# Refining a Nanobody Against a Bacterial DUF5615 Domain-Containing Protein

Target sequence: MLTMTRFYSNENFPIDLVKQLRQLGYDVLTSYDAGQANQAIEDLKVLEFAHNNSRVVITLNREDFITLHKQGKEHSGIIICKEDRDYQGQADKIHEFISTDINSLKGRLIRIKKQNQKGCVSQVFIVKEY

Starting nanobody sequence: EVQLQESGGGLVQAGGSLRLSCAASGSTSNIFLMGWYRQAPGKQREVVAVIARTGISNYVDSVKGRFTISRDNAKNTVYLQMNSLKPEDTAVYYCNVQFYGQVGKEEWGKGTLVTVSS

A model of the two together, with the target as the first chain:
């Protein structure tokens, strides 16, 4: 049985990527939706809020979330994206990863990034797990 | 609407092989993910293998190295090659498809019985 993944995006996460994920059918809660926009909220509290709501954090903030993950902080999953205007491509890659990864994201940190592919005129998105 | 037709189940001795097929018909253009699940008597249905339109696939640990999933996108057909079968592989095997842009939407086949005798 495939498990529907639910997301929590932090304040600076691109709204166009949120829209693409919602168009695919994902439940994405933004910091604005949660009433936490325009507050100086620490990354730990973002992670705690998402975990308490059984949501995967989706964010552009690489270093702070990798640090929290490596410190052993409990969480329901973290997906780190890189800034990129190909929002549909990013959303499609996230969807493909979740659909083909038969394990829970709980406690796992995944980064979506672009990589050159031989014979292609454009880069492709790839998944790295920490 | 999509309709799934499974074939290839049956009785086989431990160590043997079977090849399951599942053909999808109807509104198939939006099929993104195809897969095989199984349910043994008294147990919950579990994923066996999945394969995306791109060919990216994954397997439950208990079948890795023994089972191979493949798909023919032109025929909208998914296959499961099952080698080195064990009695614990005995189950009803179900074909499953999921659709692009419709998270949580899926269709199931009626299932095909695989019995592995010791």
């Amino acid at each position: 049985m495939l498990t529907m993944t639910r997301f929590y995006s932090n304040e600076n996460f691109p709204i166009d990527l949120v829209k693409q994920l919602r168009q695919l059918g994902y439940d994405v809660l933004t910091s604005y939706d949660a009433g936490q926009a325009n507050q100086a909220i620490e990354d730990l509290k973002v992670l705690e809020f998402a975990h308490n709501n059984s949501r995967v954090v989706i964010t552009l903030n690489r270093e702070d979330f990798i640090t929290l993950h490596k410190q052993g902080k409990e969480h329901s999953g973290i997906i780190i994206c890189k800034e990129d205007r190909d929002y549909q491509g990013q959303a499609d890659k996230i969807h493909e990863f979740i659909s083909t990864d038969i394990n829970s994201l709980k406690g796992r940190l995944i980064r979506i990034k672009k990589q050159n592919q031989k014979g292609c005129v454009s880069q492709v998105f790839i998944v790295k797990e920490y | 609407e999509v309709q799934l037709q499974e074939s290839g189940g049956g009785l086989v001795q431990a160590g043997g092989s079977l090849r399951l097929s599942c053909a999808a018909s109807g509104s198939t253009s939006n099929i993104f993910l195809m897969g095989w699940y199984r349910q043994a008597p008294g147990k919950q249905r579990e994923v066996v293998a999945v394969i995306a339109r791109t060919g990216i696939s994954n397997y439950v640990d208990s079948v890795k190295g023994r089972f191979t999933i493949s798909r023919d996108n032109a025929k909208n057909t998914v296959y499961l090659q099952m080698n080195s079968l064990k009695p614990e592989d005995t189950a009803v095997y179900y074909c499953n498809v999921q659709f692009y842009g419709q998270v949580g939407k899926e269709e199931w086949g009626k299932g095909t019985l695989v019995t592995v005798s010791s």

The site on this DUF5615 protein has two parts. A target helix bearing Asp92, His95, Glu96, Ser99 and Thr100 meets all three of the nanobody's complementarity-determining regions (CDRs), while nearby Ile102 meets its framework. Target Leu2, Met4 and the segment from Leu24 to Tyr26 form a second patch, contacted by CDR3.

Numbering is sequential along each chain rather than by an antibody scheme. Every replacement is made in the best nanobody so far, called the template, and judged against it. All structures and binding effects here are computed estimates that experiments would have to confirm.

## Design 1: Val50Leu

Val50 in CDR2, which rests against target Thr100, is lengthened to leucine. The replacement is computed to be unfavorable, and valine stays. Leu50 only grazes target Leu2, Ser99, Thr100 and Ile102, suggesting that the compact, beta-branched valine fits this surface better.

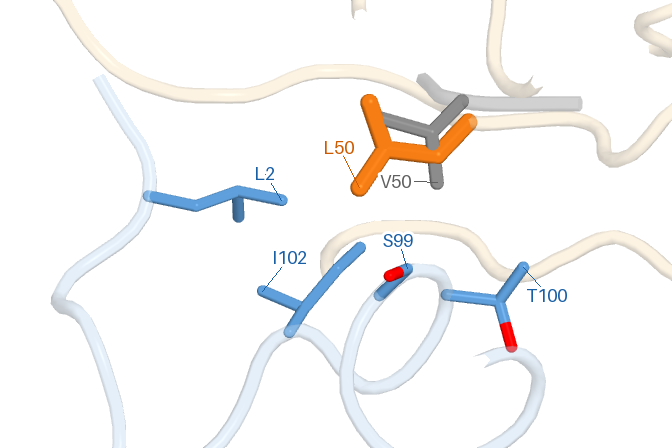
Val50Leu with target Leu2, Ser99, Thr100 and Ile102, showing the old side chain in gray, the new in orange and target residues in blue. Only one of the repeated predictions is pictured each time, with dashes for its possible hydrogen bonds; the text goes by what most predictions agree on, which may be fewer bonds.

## Design 2: Phe32Val and Tyr100Met

Two aromatic residues are replaced: Phe32 in CDR1, which covers target His95, Glu96 and Ser99, and Tyr100 in CDR3, which touches target Leu24 and hydrogen-bonds to Asp92. The pair is computed to be strongly unfavorable and is discarded. The nanobody can no longer be placed reliably on the target. Lost ring surface is a plausible cause, but neither replacement can be blamed alone.

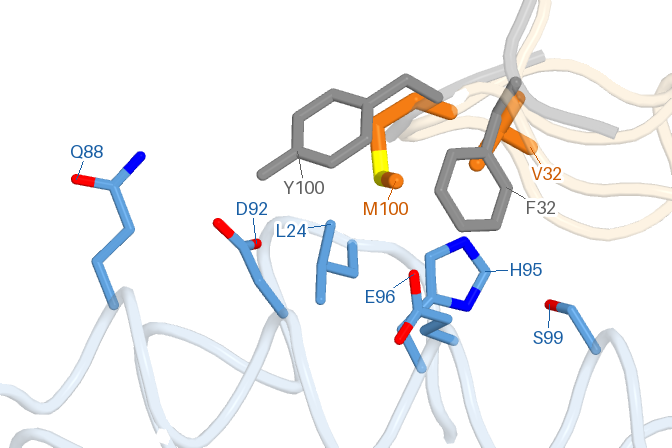
Phe32Val and Tyr100Met laid onto the template's pose, with target Leu24, Asp92, His95, Glu96 and Ser99.

## Design 3: Glu106Asp

Glu106 in CDR3, which brushes target Met1, is shortened by one methylene group. The computed effect is neutral, so the template stands. Asp106 has no persistent target contact, while nanobody Val50 gains one with target Ile102. The charge is preserved, and the faint original contact probably contributes little.

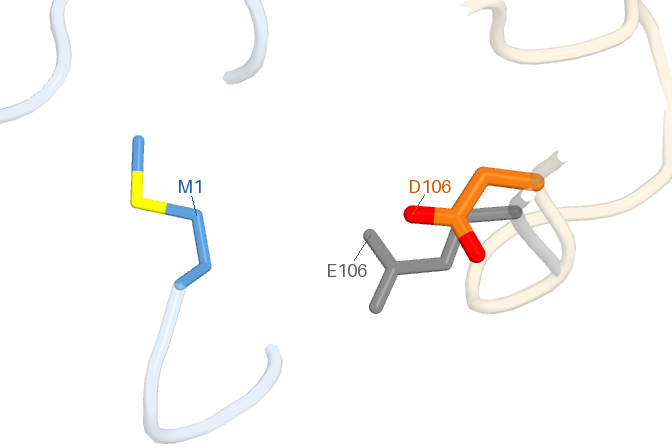
Glu106Asp with target Met1.

## Design 4: Phe32Gly and Gly101Ile

This design removes the Phe32 ring from target His95, Glu96 and Ser99, and adds a branched side chain at Gly101, which skims target Gln23 and Leu24. Together the replacements are computed to be highly unfavorable, and neither is kept. No dependable binding orientation emerges. The missing ring, crowding in CDR3, or both could be responsible.

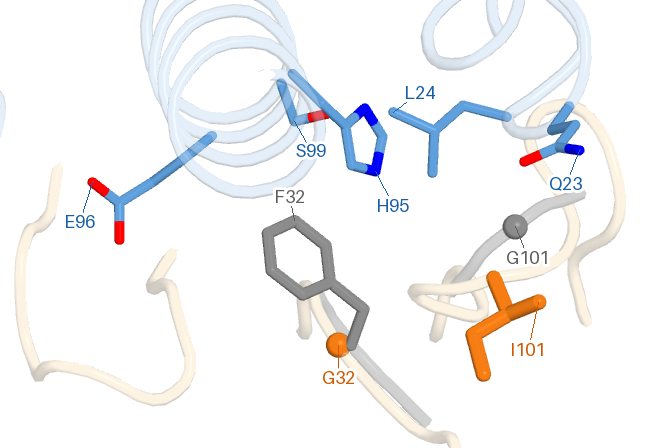
Phe32Gly and Gly101Ile with target Gln23, Leu24, His95, Glu96 and Ser99.

## Design 5: Leu33Arg

Leu33 in CDR1 lies against target Ser99 and is replaced by arginine. The change is computed to be strongly unfavorable, so leucine remains. The modelled complex is too uncertain to assign contacts. One possibility is that a long, charged side chain cannot fit here without a costly loss of hydration.

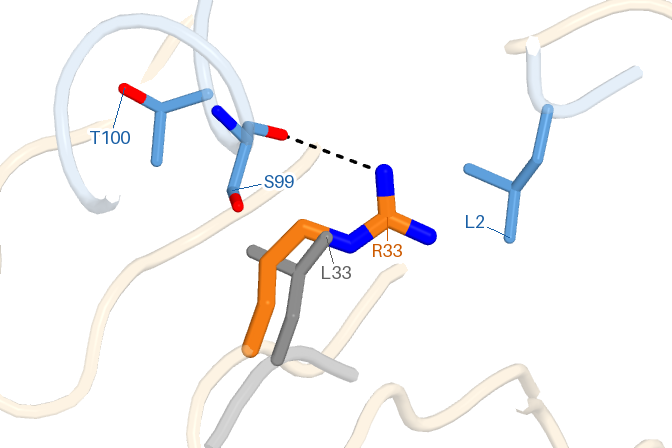
Leu33Arg with target Leu2, Ser99 and Thr100.

## Design 6: Phe32Trp

Phe32, lying over target His95, Glu96 and Ser99, is enlarged to tryptophan. This replacement is computed to be favorable and enters the template. Trp32 still covers target His95 and Glu96 and now hydrogen-bonds to Ser99. Indole combines a broad face with an NH donor, which appears to suit this polar stretch of helix.

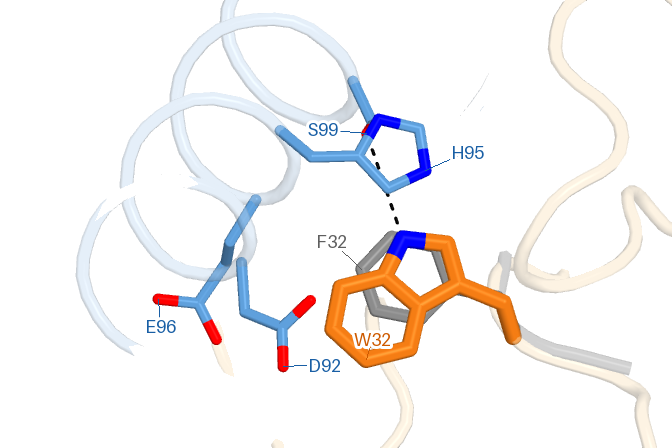
Phe32Trp with target Asp92, His95, Glu96 and Ser99.

## Design 7: Trp32His

Histidine takes the place of Trp32, which contacts target His95 and Glu96 and bonds to Ser99. The computed result is unfavorable, and tryptophan is retained. His32 keeps the target His95 contact and the Ser99 hydrogen bond but loses Glu96. Nanobody Glu106 also loses its packing against target Leu2. The hydrogen bond alone seems insufficient without the larger ring.

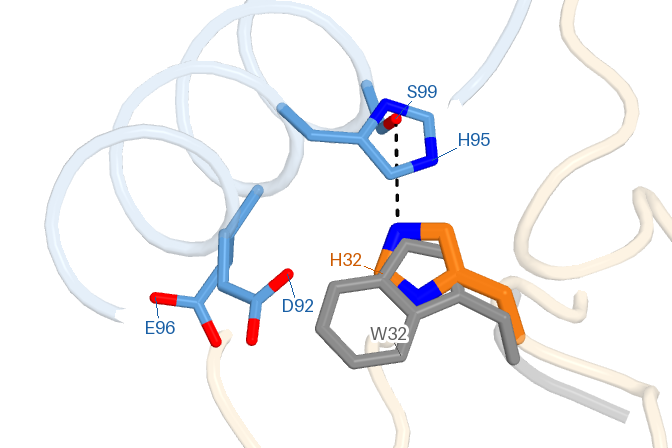
Trp32His with target Asp92, His95, Glu96 and Ser99.

## Design 8: Tyr100Asn

Tyr100, which leans on target Leu24 and Asp92 and hydrogen-bonds to the latter, becomes asparagine. Predicted binding is essentially unchanged, and the template keeps tyrosine. Asn100 bonds to target His95 instead. Nanobody Val103 loses its packing and backbone hydrogen bond with target Leu24, but nanobody Gly101 takes over the backbone pairing, and nanobody Tyr37 reaches target Met1. These new contacts may offset the losses.

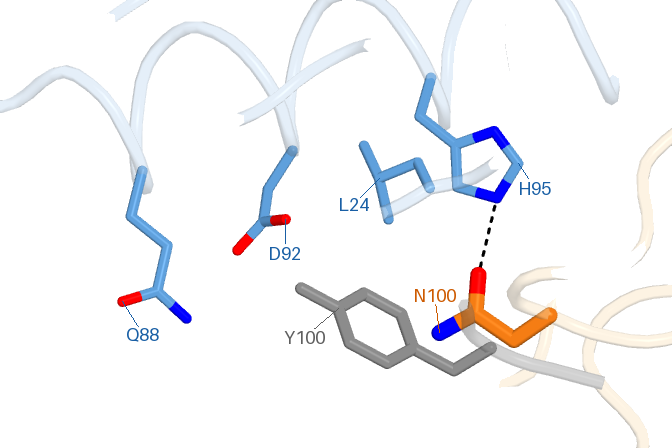
Tyr100Asn with target Leu24, Gln88, Asp92 and His95.

## Design 9: Ile56Val

Ile56 in CDR2, in contact with target Glu96 and Thr100, is trimmed to valine. Computed to be favorable, this design becomes the template. Val56 touches the same two residues, so the contacts do not explain the gain.

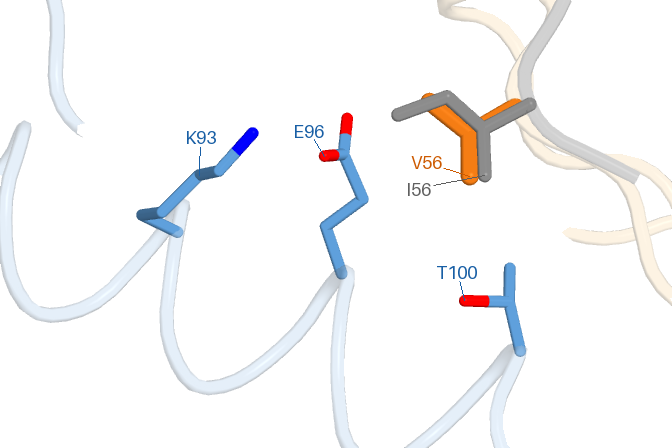
Ile56Val with target Lys93, Glu96 and Thr100.

## Design 10: Gly104Asp

Gly104 in CDR3 makes glancing contact with target Leu2 and Met4 and is replaced by aspartate. The effect is computed to be severely unfavorable, and glycine stays. The nanobody adopts a different orientation, in which Asp104 has no lasting target contact. A carboxylate may be poorly tolerated beside these hydrophobic residues, or the loop may need glycine's backbone freedom.

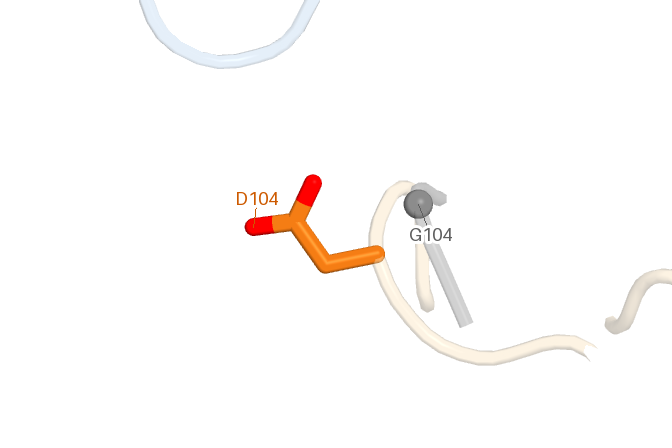
Gly104Asp with the template laid onto the new pose, where no target residue is near enough to draw.

## Design 11: Ala52Val and Tyr59Phe

Two CDR2 residues change: Ala52, which grazes target Thr100, and Tyr59, which grazes target Ile102. The combination is computed to be favorable, and both replacements are carried forward. Val52 nestles against target Glu96 and Thr100, and nanobody Asn58 gains packing against that threonine, while Phe59 remains peripheral. The contacts point toward Val52 filling space beside the helix, although it is not tested alone.

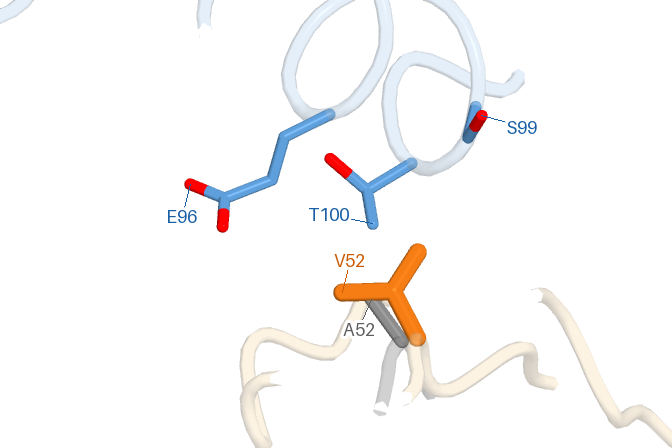
Ala52Val with target Glu96, Ser99 and Thr100.

## Design 12: Phe59Thr

Phe59, in light contact with target Ile102, becomes threonine. This is computed to be neutral, leaving phenylalanine in the template. Thr59 is similarly peripheral, and nanobody Val60 gains contact with target Ile102. An aromatic ring seems unnecessary at position 59.

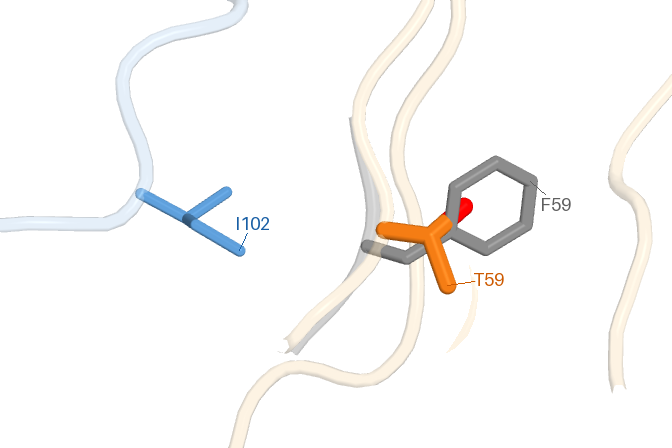
Phe59Thr with target Ile102.

## Design 13: Tyr100Gln

Glutamine replaces Tyr100, which in this template touches target Leu24, Asp92 and His95 and hydrogen-bonds to Asp92. The design is computed to be unfavorable and is set aside. Gln100 merely brushes target Leu24. Nanobody Trp32 gains packing against target Ser99, but Val52 and Val103 lose target Glu96 and Met4, respectively, and nanobody Gln102 loses its backbone bond to target Leu24. Unlike asparagine in the earlier template, glutamine finds no substitute hydrogen bond, which may explain the difference.

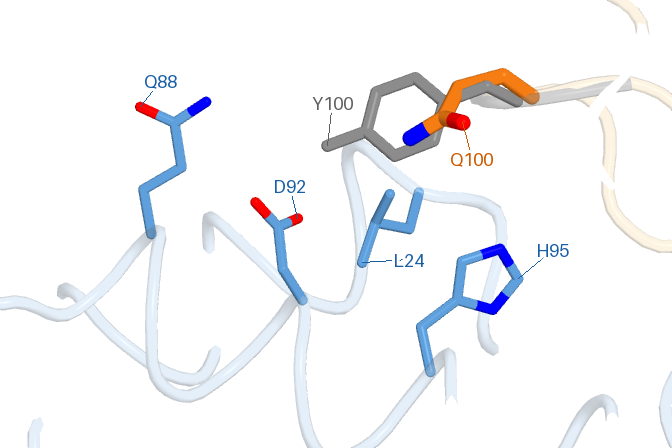
Tyr100Gln with target Leu24, Gln88, Asp92 and His95.

## Design 14: Val103Ser

Val103, which sits among target Met4, Leu24, Gly25 and Tyr26 and pairs with the Leu24 backbone, becomes serine. The computed effect is unfavorable, so valine remains. Ser103 touches target Met4 and Gly25 and bonds to the Gly25 backbone, but gives up Leu24 and Tyr26. Nanobody Gln102 also loses its backbone bond to target Leu24. The new polar contact apparently cannot repay the lost hydrophobic packing and backbone pairing.

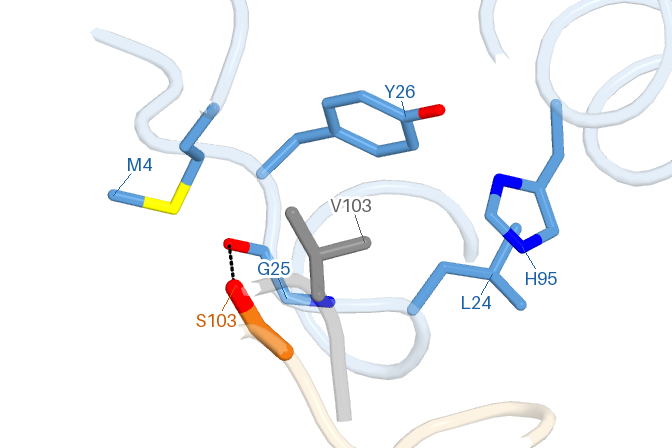
Val103Ser with target Met4, Leu24, Gly25 and Tyr26.

## Design 15: Val103Pro and Glu106Ser

Proline replaces Val103 in the same target patch, and serine replaces Glu106, which rests on target Leu2. The pair is computed to be unfavorable and is not adopted. Pro103 retains target Met4, Gly25 and Tyr26, while Ser106 scarcely reaches Leu2. Nanobody residues 102 and 103 no longer pair with target Leu24, and nanobody Val56 and Tyr100 lose packing against target Thr100 and Asp92, respectively. Proline's rigid ring and missing backbone NH could disrupt the pairing, although Ser106 may also contribute.

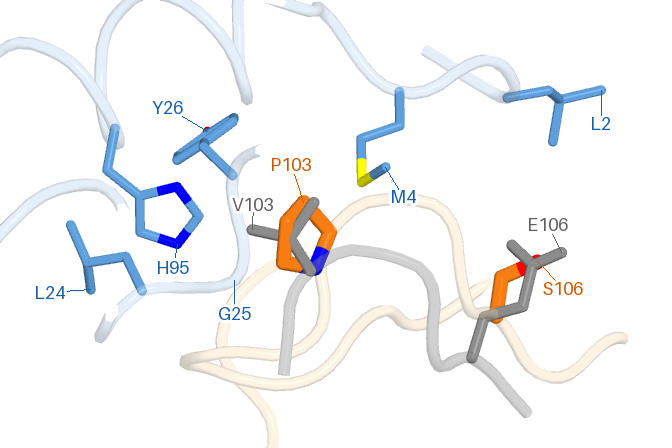
Val103Pro and Glu106Ser with target Leu2, Met4, Leu24, Gly25 and Tyr26.

## What the target wants from a binder

The best overall is Design 11, carrying Phe32Trp, Ala52Val, Ile56Val and Tyr59Phe. It is computed to be far more favorable than the starting nanobody, with a confidently predicted interface.

Final nanobody sequence: EVQLQESGGGLVQAGGSLRLSCAASGSTSNIWLMGWYRQAPGKQREVVAVIVRTGVSNFVDSVKGRFTISRDNAKNTVYLQMNSLKPEDTAVYYCNVQFYGQVGKEEWGKGTLVTVSS

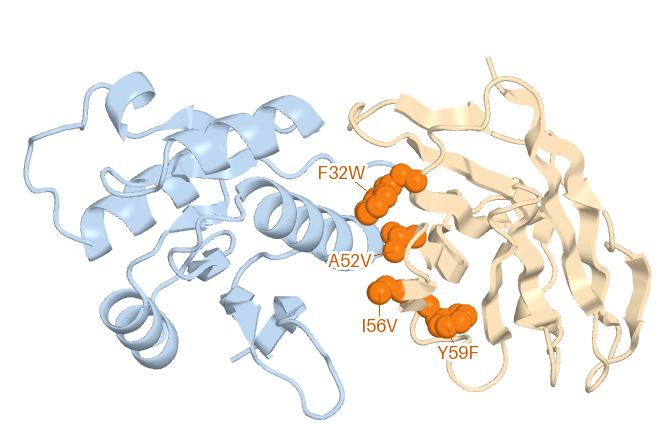
The final complex, with the target in pale blue, the nanobody in pale orange and side chains that differ from the start as orange spheres.

Along the target helix, the predictions favor a large aromatic hydrogen-bond donor at nanobody position 32, where tryptophan in the final model bonds to target His95 and Ser99, with leucine beside it at 33. They favor compact valines at 50, 52 and 56 around target Thr100. Nanobody Thr54 and Asn58 hydrogen-bond to target Glu96 and the Thr100 backbone, and nanobody Val47 covers target Ile102, though these positions are untested.

In CDR3, the predictions favor a residue at 100 that can hydrogen-bond to the helix, as tyrosine and asparagine do, valine at 103 for the hydrophobic patch, glycine at 104, and backbone pairing with target Leu24. Nanobody position 59 appears tolerant, and 106 accepts aspartate. The predictions argue against smaller side chains at 32, arginine at 33, leucine at 50, glutamine at 100, serine and possibly proline at 103, and aspartate at 104.